# Swapping side chains on a nanobody against an acyl-CoA thioesterase

A glutamate stood on a helix at one edge of the site, offering a negative charge along a surface otherwise rich in leucine, glycine and proline. The target was an acyl-CoA thioesterase from a Planctomycetota bacterium, possibly one domain of a larger protein, and the binder was a nanobody. All structures here were modeled, and every verdict on binding is a prediction drawn from those models, with nothing measured.

Target: MAGFAKEFQVRSYELDSLGHLNNAVFFSYLEEATWQALADRGLPFRGFAQLGWWPVVVHAALDFHVELLPGDVVEVRGWPESYGNTSMSLGYEIVRVSDGAKAASGRRVWVITLTGGGKIPVPQELREALGEPC

Starting nanobody, numbered sequentially along the chain: EVQLVESGGGQVETGGSLRLSCQASGSISGIEIEAWFRQRPGKEREFVATINVKTGRTTYGSSVKGRFTISRDNAKSTVYLQMNSLKPEDTAVYYCYAFYKGTYSWGQGTQVTVSS

Predicted structure:
Amino acid sequence: MAGFAKEFQVRSYELDSLGHLNNAVFFSYLEEATWQALADRGLPFRGFAQLGWWPVVVHAALDFHVELLPGDVVEVRGWPESYGNTSMSLGYEIVRVSDGAKAASGRRVWVITLTGGGKIPVPQELREALGEPC
Amino acid sequence: EVQLVESGGGQVETGGSLRLSCQASGSISGIEIEAWFRQRPGKEREFVATINVKTGRTTYGSSVKGRFTISRDNAKSTVYLQMNSLKPEDTAVYYCYAFYKGTYSWGQGTQVTVSS
Repeated sequence: MAGFAKEFQVRSYELDSLGHLNNAVFFSYLEEATWQALADRGLPFRGFAQLGWWPVVVHAALDFHVELLPGDVVEVRGWPESYGNTSMSLGYEIVRVSDGAKAASGRRVWVITLTGGGKIPVPQELREALGEPC
Repeated sequence: EVQLVESGGGQVETGGSLRLSCQASGSISGIEIEAWFRQRPGKEREFVATINVKTGRTTYGSSVKGRFTISRDNAKSTVYLQMNSLKPEDTAVYYCYAFYKGTYSWGQGTQVTVSS
């Protein structure tokens, strides 16, 4: 199926001033989970870069529902929502593994560029790696 | 370094066809991606088509899909753009592009003019 999931453990140095997972780090988890999933599917970051393809994040948004603490394990779930001409939307959900609570949900929009050439349509290789929209 | 030379441009009537060629020379063994871009009058350069040199996979811009075909002769290090069912809006300078070893090269461009 199109969706993917990757696990992360909250680290003590990833906290905000209140002692909870920094909201910026949630976005870092989305990025890392996405690249780990692509790598598992034969399109690791270095291979993507070797072809001159660069995803540019042009939109990223999360709603935060539950605070996370050091030692919490989360599952970052992602899926393709849609493919536009030169863009694609990825949906995300972050779930705390211990109790199944949805800690965050949202989306990111990528625009695909070719080095020196600007926006290009989403490459076939990337569509194949991520699959059909959910 | 890779040098690219386009040829095959010219004037053609609406509905006609043209085939562009782009000959690569220099350090050609490292080419991963080749592509065609175009610049229409008063517009920014835009993507037309690309081919993955190793896999042969192709991707097309939405305005040309179904009418244009990119292909490559690996033995000659030459990429082609077959342009069918041409329209006046296809009038542009067409540029060949190659990505290799973390960098890129552009050709000088070839003019295609589609008359009404």

That glutamate was the target's E125, and the nanobody's CDR2 loop faced it. CDR1 met the target's L51 and W53, while CDR3 covered Q50 to G52 and L114 to G116. Framework residues F37, F47 and W106 lay along the target between L114 and P121.

A script chose the swaps, always in the nanobody. Each design was built from, and compared with, the best so far: the working design.

## I28T/R57S/T103R

I28T/R57S/T103R was predicted to be detrimental to binding relative to the starting nanobody. In CDR2, R57 had rested against the target's E125 and formed a salt bridge with E128, whereas serine only grazed E125. The nanobody's N52 also lost its hydrogen bond to E125, and I33 left the target's W53, though W106 gained a hydrogen bond to the G116 backbone. Positions 28 and 103 made no lasting contact, but no single swap could be blamed.

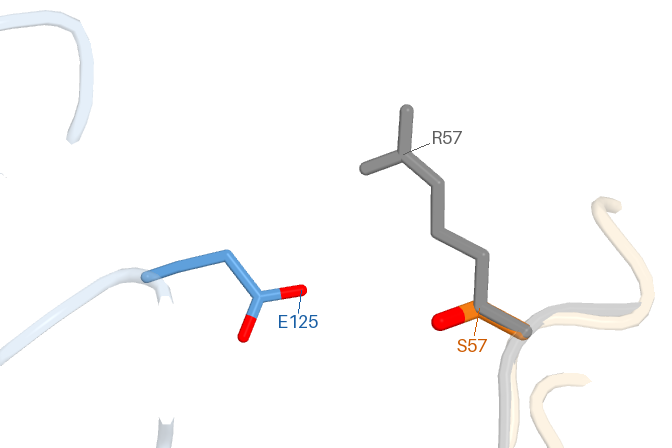
R57S beside the target's E125, with the old binder laid onto the new pose, the old side chain gray, the new one orange and target residues blue. In every panel, a dashed line is a polar contact in that particular model; some don't hold up in repeat predictions, and the text doesn't count them.

## T59R

Introducing T59R brought a large decline in predicted binding. T59, in CDR2, had sat against the target's P121, and with arginine the model could not place the nanobody reliably. A long, charged side chain may have been hard to fit along this proline-rich loop.

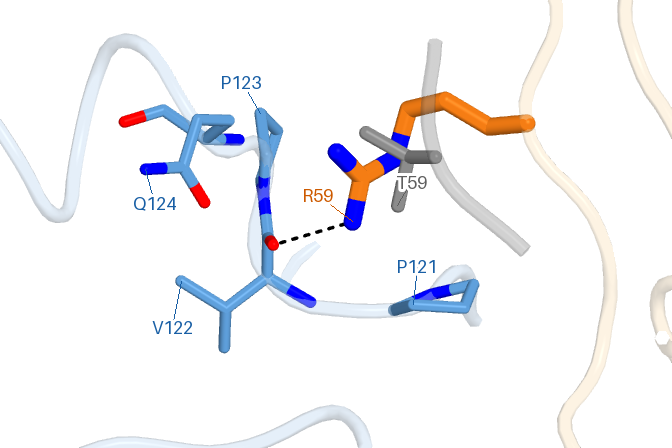
T59R with the target's P121, V122, P123 and Q124.

## N52R

For N52R, the computed call was no real difference. Arginine replaced a hydrogen bond to the target's E125 with a salt bridge and reached L51, while the nanobody's R57 also paired with E125. The cost of stripping water from those charges may have offset the gain. The working design kept N52.

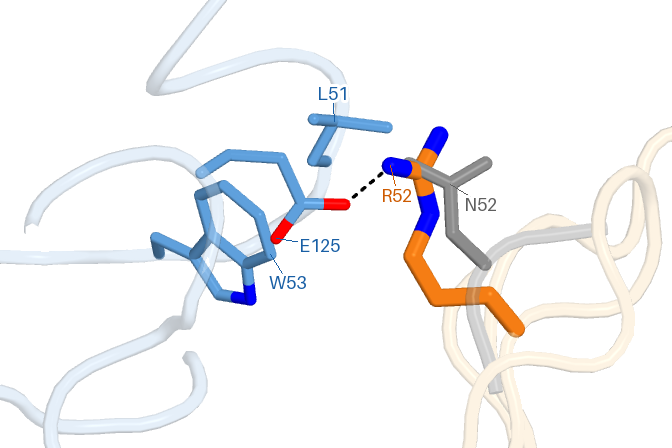
N52R with the target's L51, W53 and E125.

## I33K/Y97W/F99Y

I33K/Y97W/F99Y was likely detrimental to binding, by the model's estimate. In CDR1, isoleucine had nestled against the target's hydrophobic L51 and W53, which lysine only brushed. In CDR3, W97 kept the contact with L114 and the hydrogen bond to the T115 backbone. Y99 bonded to the target's A49 backbone but gave up Q50 and L51. Reduced coverage of L51 was a plausible cause, although the nanobody's N52 also lost its bond to E125.

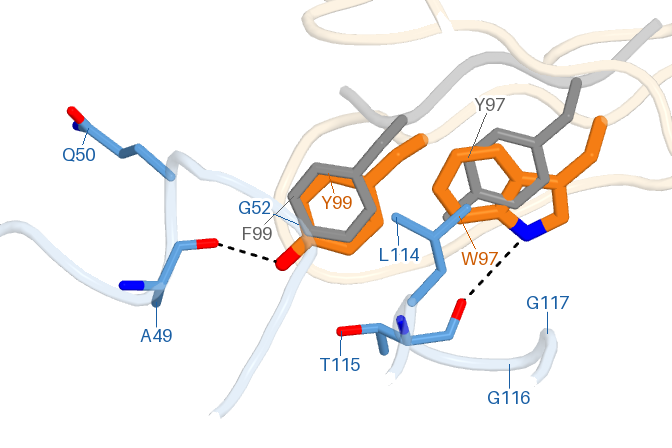
F99Y and Y97W with the target's A49, Q50, G52 and L114 to G117.

## R57I/Y97R

With R57I/Y97R came a steep drop in predicted binding, and no dependable pose. Isoleucine could not reproduce R57's salt bridge to the target's E128. Arginine removed the Y97 ring, which had lain against L114 and T115, and put a charge in its place. Either change could have mattered.

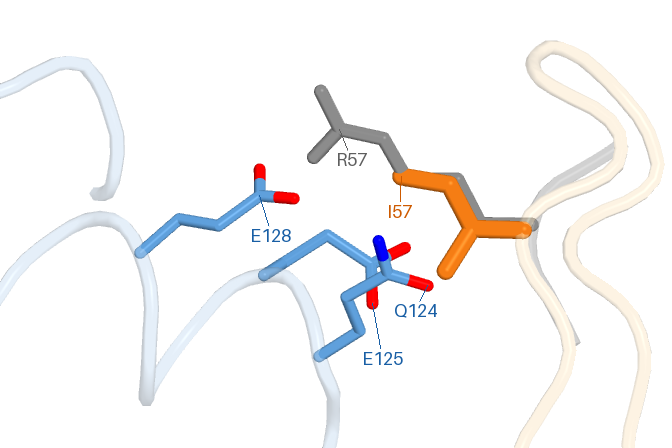
R57I laid onto the earlier design's pose, with the target's Q124, E125 and E128.

## G30S/E32R/I33V

The prediction for G30S/E32R/I33V was better, and it became the working design. The contacts offered little explanation. Position 30 stayed off the target, R32 skimmed Q50 and L51 as the glutamate had, and the smaller V33 kept L51 but lost W53. A change in CDR1's shape or charge may have helped.

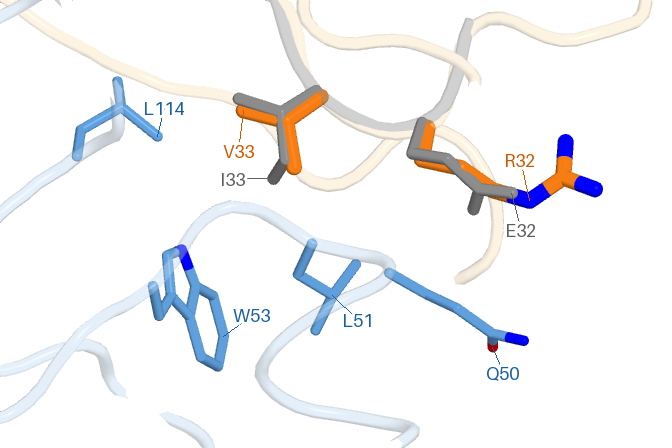
I33V and E32R with the target's Q50, L51, W53 and L114.

## V33Y

V33Y was expected to be strongly detrimental compared with the new working design. Valine had fitted against the target's L51, but tyrosine made only glancing contact with L51 and W53. Although R32 gained a hydrogen bond to the Q50 backbone, the nanobody's N52 and R57 both lost their hold on E125. The ring was probably too bulky, shifting the nanobody enough to disturb CDR2.

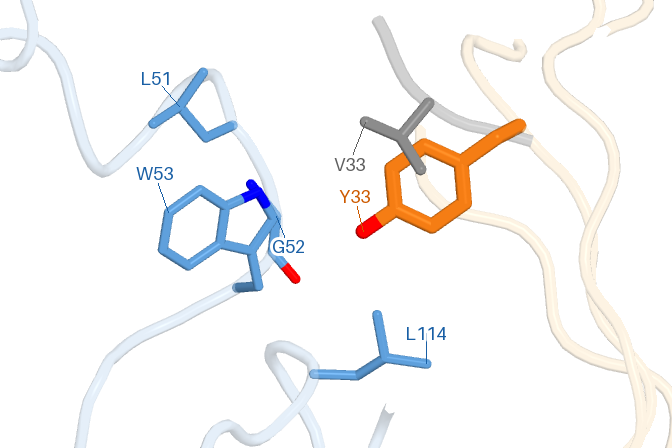
V33Y with the target's L51, G52, W53 and L114.

## K101N

Introducing K101N produced no appreciable shift in predicted binding. Neither lysine nor asparagine at this CDR3 position made lasting contact with the target, so the charge apparently mattered little. The working design was unchanged.

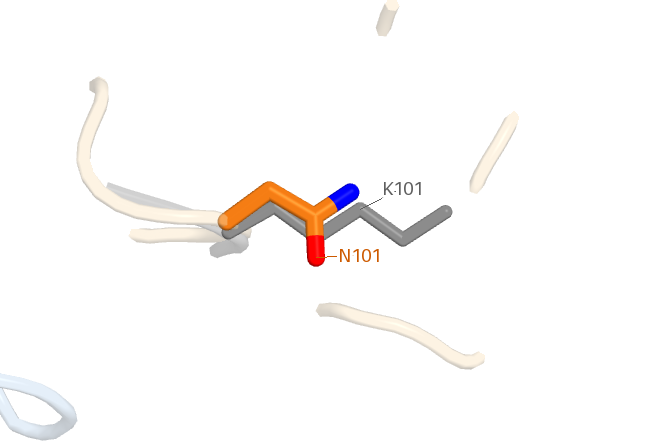
K101N, with no target residue close enough to be drawn.

## R57Y/Y104E

For R57Y/Y104E, the modeled call was much worse, with no trustworthy placement on the target. Tyrosine at 57 removed the positive charge beside the target's E125 and E128. Glutamate at 104 replaced a CDR3 ring that had covered T115 and G116, a stretch with no positive side chain to pair with. Their effects could not be separated.

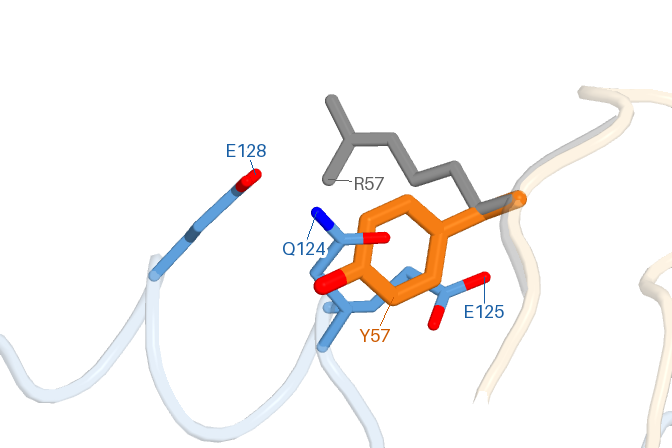
R57Y laid onto the earlier design's pose, with the target's Q124, E125 and E128.

## V33T/K101N

V33T/K101N was predicted to be beneficial, and both swaps entered the working design. Threonine is about the size of valine, but its hydroxyl turned a nonpolar contact with the target's L51 into a hydrogen bond to that residue's backbone. The nanobody's R32 also settled against L51. Since N101 still made no lasting contact and had been neutral alone, V33T probably supplied the gain.

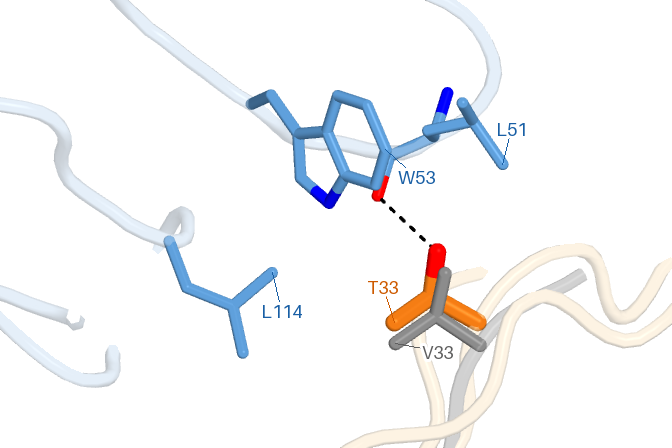
V33T with the target's L51, W53 and L114.

## R57Y/Y97G

Adding R57Y/Y97G gave a sharp decline in predicted binding and left the pose unresolved. R57 had been touching the target's Q124 and E125 and pairing with E128, a salt bridge tyrosine cannot make. Glycine removed the whole side chain that had covered L114 and T115, and may also have loosened the base of CDR3.

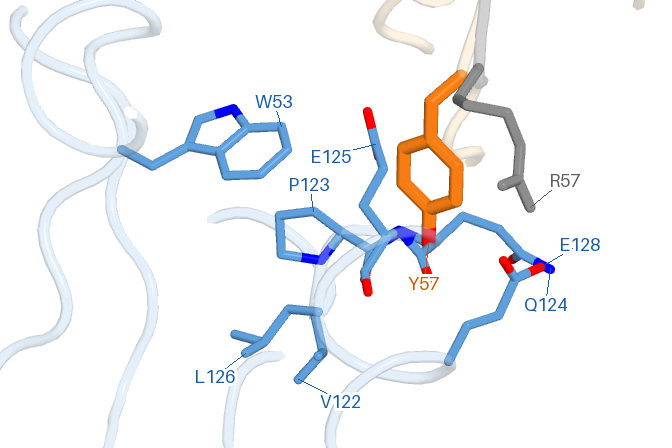
R57Y laid onto the earlier design's pose, with the target's W53, V122 to L126 and E128.

## T58H/Y104L

T58H/Y104L drew a computed call of about the same, and was not kept. Histidine, like threonine, hardly reached the target's Q124, and leucine held T115 while giving up G116. The nanobody's T59, which by now touched P123 and bonded to the Q124 backbone, lost both interactions. Position 104 appeared able to do without a ring, at least in this pairing.

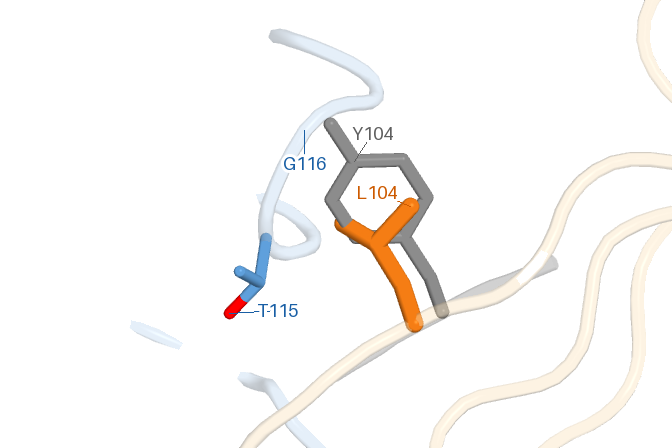
Y104L with the target's T115 and G116.

## A35P/Y97H

A35P/Y97H was modeled as highly detrimental, and no convincing complex emerged. A35 had only brushed the target's L114, but proline lacks a backbone NH and could have distorted the nanobody's fold. Histidine offered L114 a smaller, more polar ring than Y97 had. Either might account for the result.

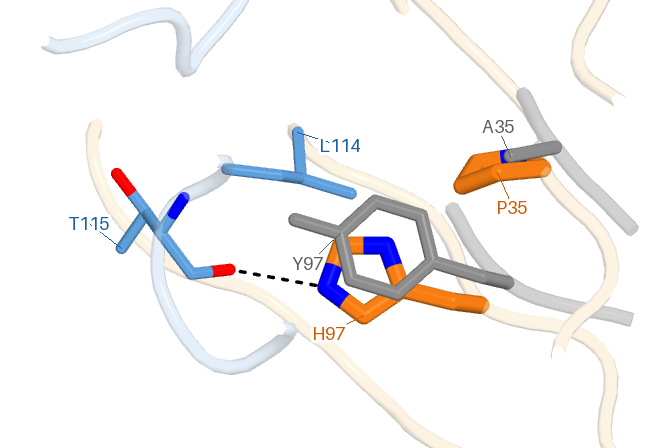
Y97H and A35P with the target's L114 and T115.

## R57S

Introducing R57S alone brought an improvement in predicted binding, and it joined the working design. Serine gave up the salt bridge to the target's E128 and the contact with Q124, but stayed against E125. The nanobody's N52 and T55 closed in on E125 too, while T59 left P121. The short side chain may have let CDR2 sit closer. The same swap had fared worse alongside I28T/T103R, so those companions or the earlier CDR1 sequence probably made the difference.

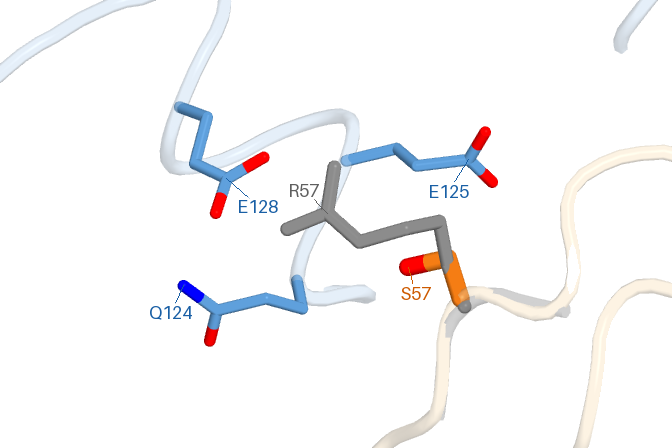
R57S with the target's Q124, E125 and E128.

## R32Q/F99N

The predicted call on R32Q/F99N was far worse. R32 had leaned on the target's Q50 and L51, whereas glutamine only skimmed A49 and Q50. F99 had spanned Q50, L51, G52 and T115, and asparagine offered just a hydrogen bond to the G52 backbone. Both swaps withdrew from L51, suggesting that the new bond could not replace the lost packing.

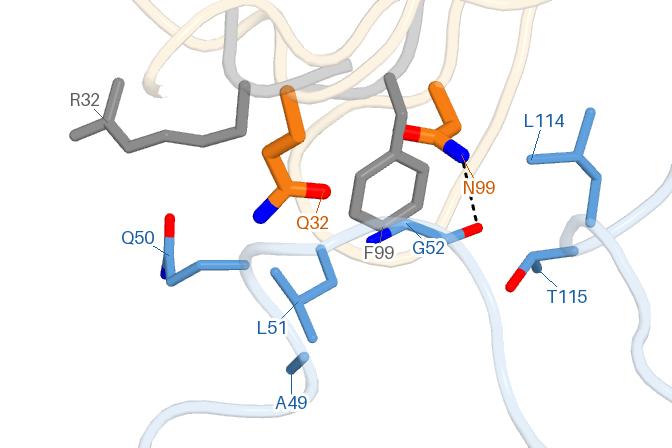
F99N and R32Q with the target's A49 to G52, L114 and T115.

## T59I/F99M/Y104L

T59I/F99M/Y104L was expected to be severely detrimental to binding. Isoleucine touched the target's P121 and P123 but lacked T59's hydrogen bond to the Q124 backbone. M99 lost Q50 and L51, and L104 lost G116. The nanobody's N52 and T55 stopped bonding to E125, though S57 began to. Because Y104L had been tolerated alongside T58H, the other two swaps were the likelier causes.

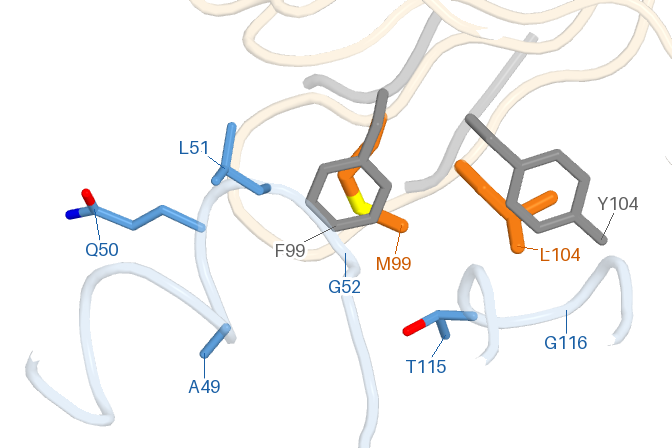
F99M and Y104L with the target's A49 to G52, T115 and G116.

## T33S/T55I

With T33S/T55I, predicted binding declined. Serine preserved the hydrogen bond to the target's L51 backbone and also sat against that residue. Isoleucine still touched E125 but had no hydroxyl to bond with it. The nanobody's N52 and S57 packed less closely there, although S57 gained a hydrogen bond. T55I looked the likelier culprit, but it was never tested alone.

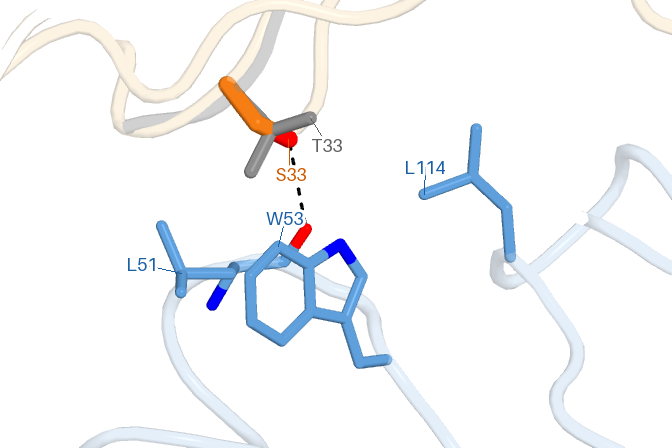
T33S with the target's L51, W53 and L114.

## What the predictions favor

The best design carried G30S/E32R/I33T/R57S/K101N. Its predicted binding was far better than the starting nanobody's, and its interface was modeled with confidence.

Final nanobody: EVQLVESGGGQVETGGSLRLSCQASGSISSIRTEAWFRQRPGKEREFVATINVKTGSTTYGSSVKGRFTISRDNAKSTVYLQMNSLKPEDTAVYYCYAFYNGTYSWGQGTQVTVSS

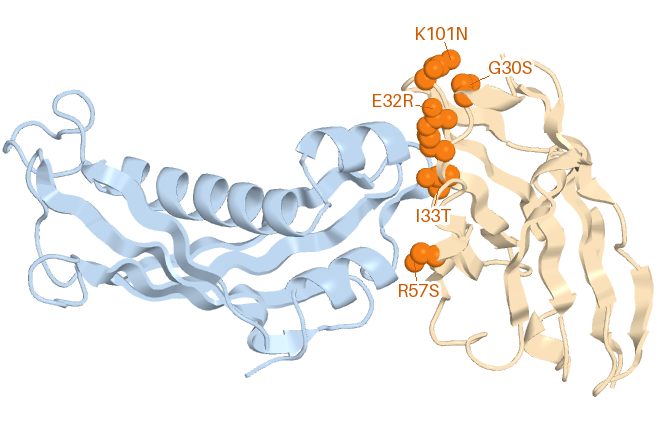
The final complex, with the target pale blue, the nanobody pale orange and side chains that differ from the start shown as orange spheres.

Around the target's L51, the predictions favored a small hydroxyl-bearing residue at nanobody position 33 to bond with the backbone, and R32 and F99 to cover the surface. Along the target's L114 to P121, they favored keeping the nanobody's aromatic Y97 and a sizeable uncharged residue at 104. F37, F47 and W106 also lined this stretch but were never varied.

At the target's E125, the preferred arrangement was a cluster of short polar side chains, the nanobody's N52, T55 and S57, with T59 bonding to the neighboring Q124 backbone. Salt bridges appeared dispensable.

The clearest things to avoid were tyrosine at nanobody position 33 and arginine at 59, each predicted to be very costly alone. Every design that replaced Y97 or F99, or put isoleucine or tyrosine at 57, also fared worse, though always alongside other swaps. Overall, the predictions favored aromatic cover for the target's leucines and compact hydrogen-bonding partners for its exposed backbone and E125.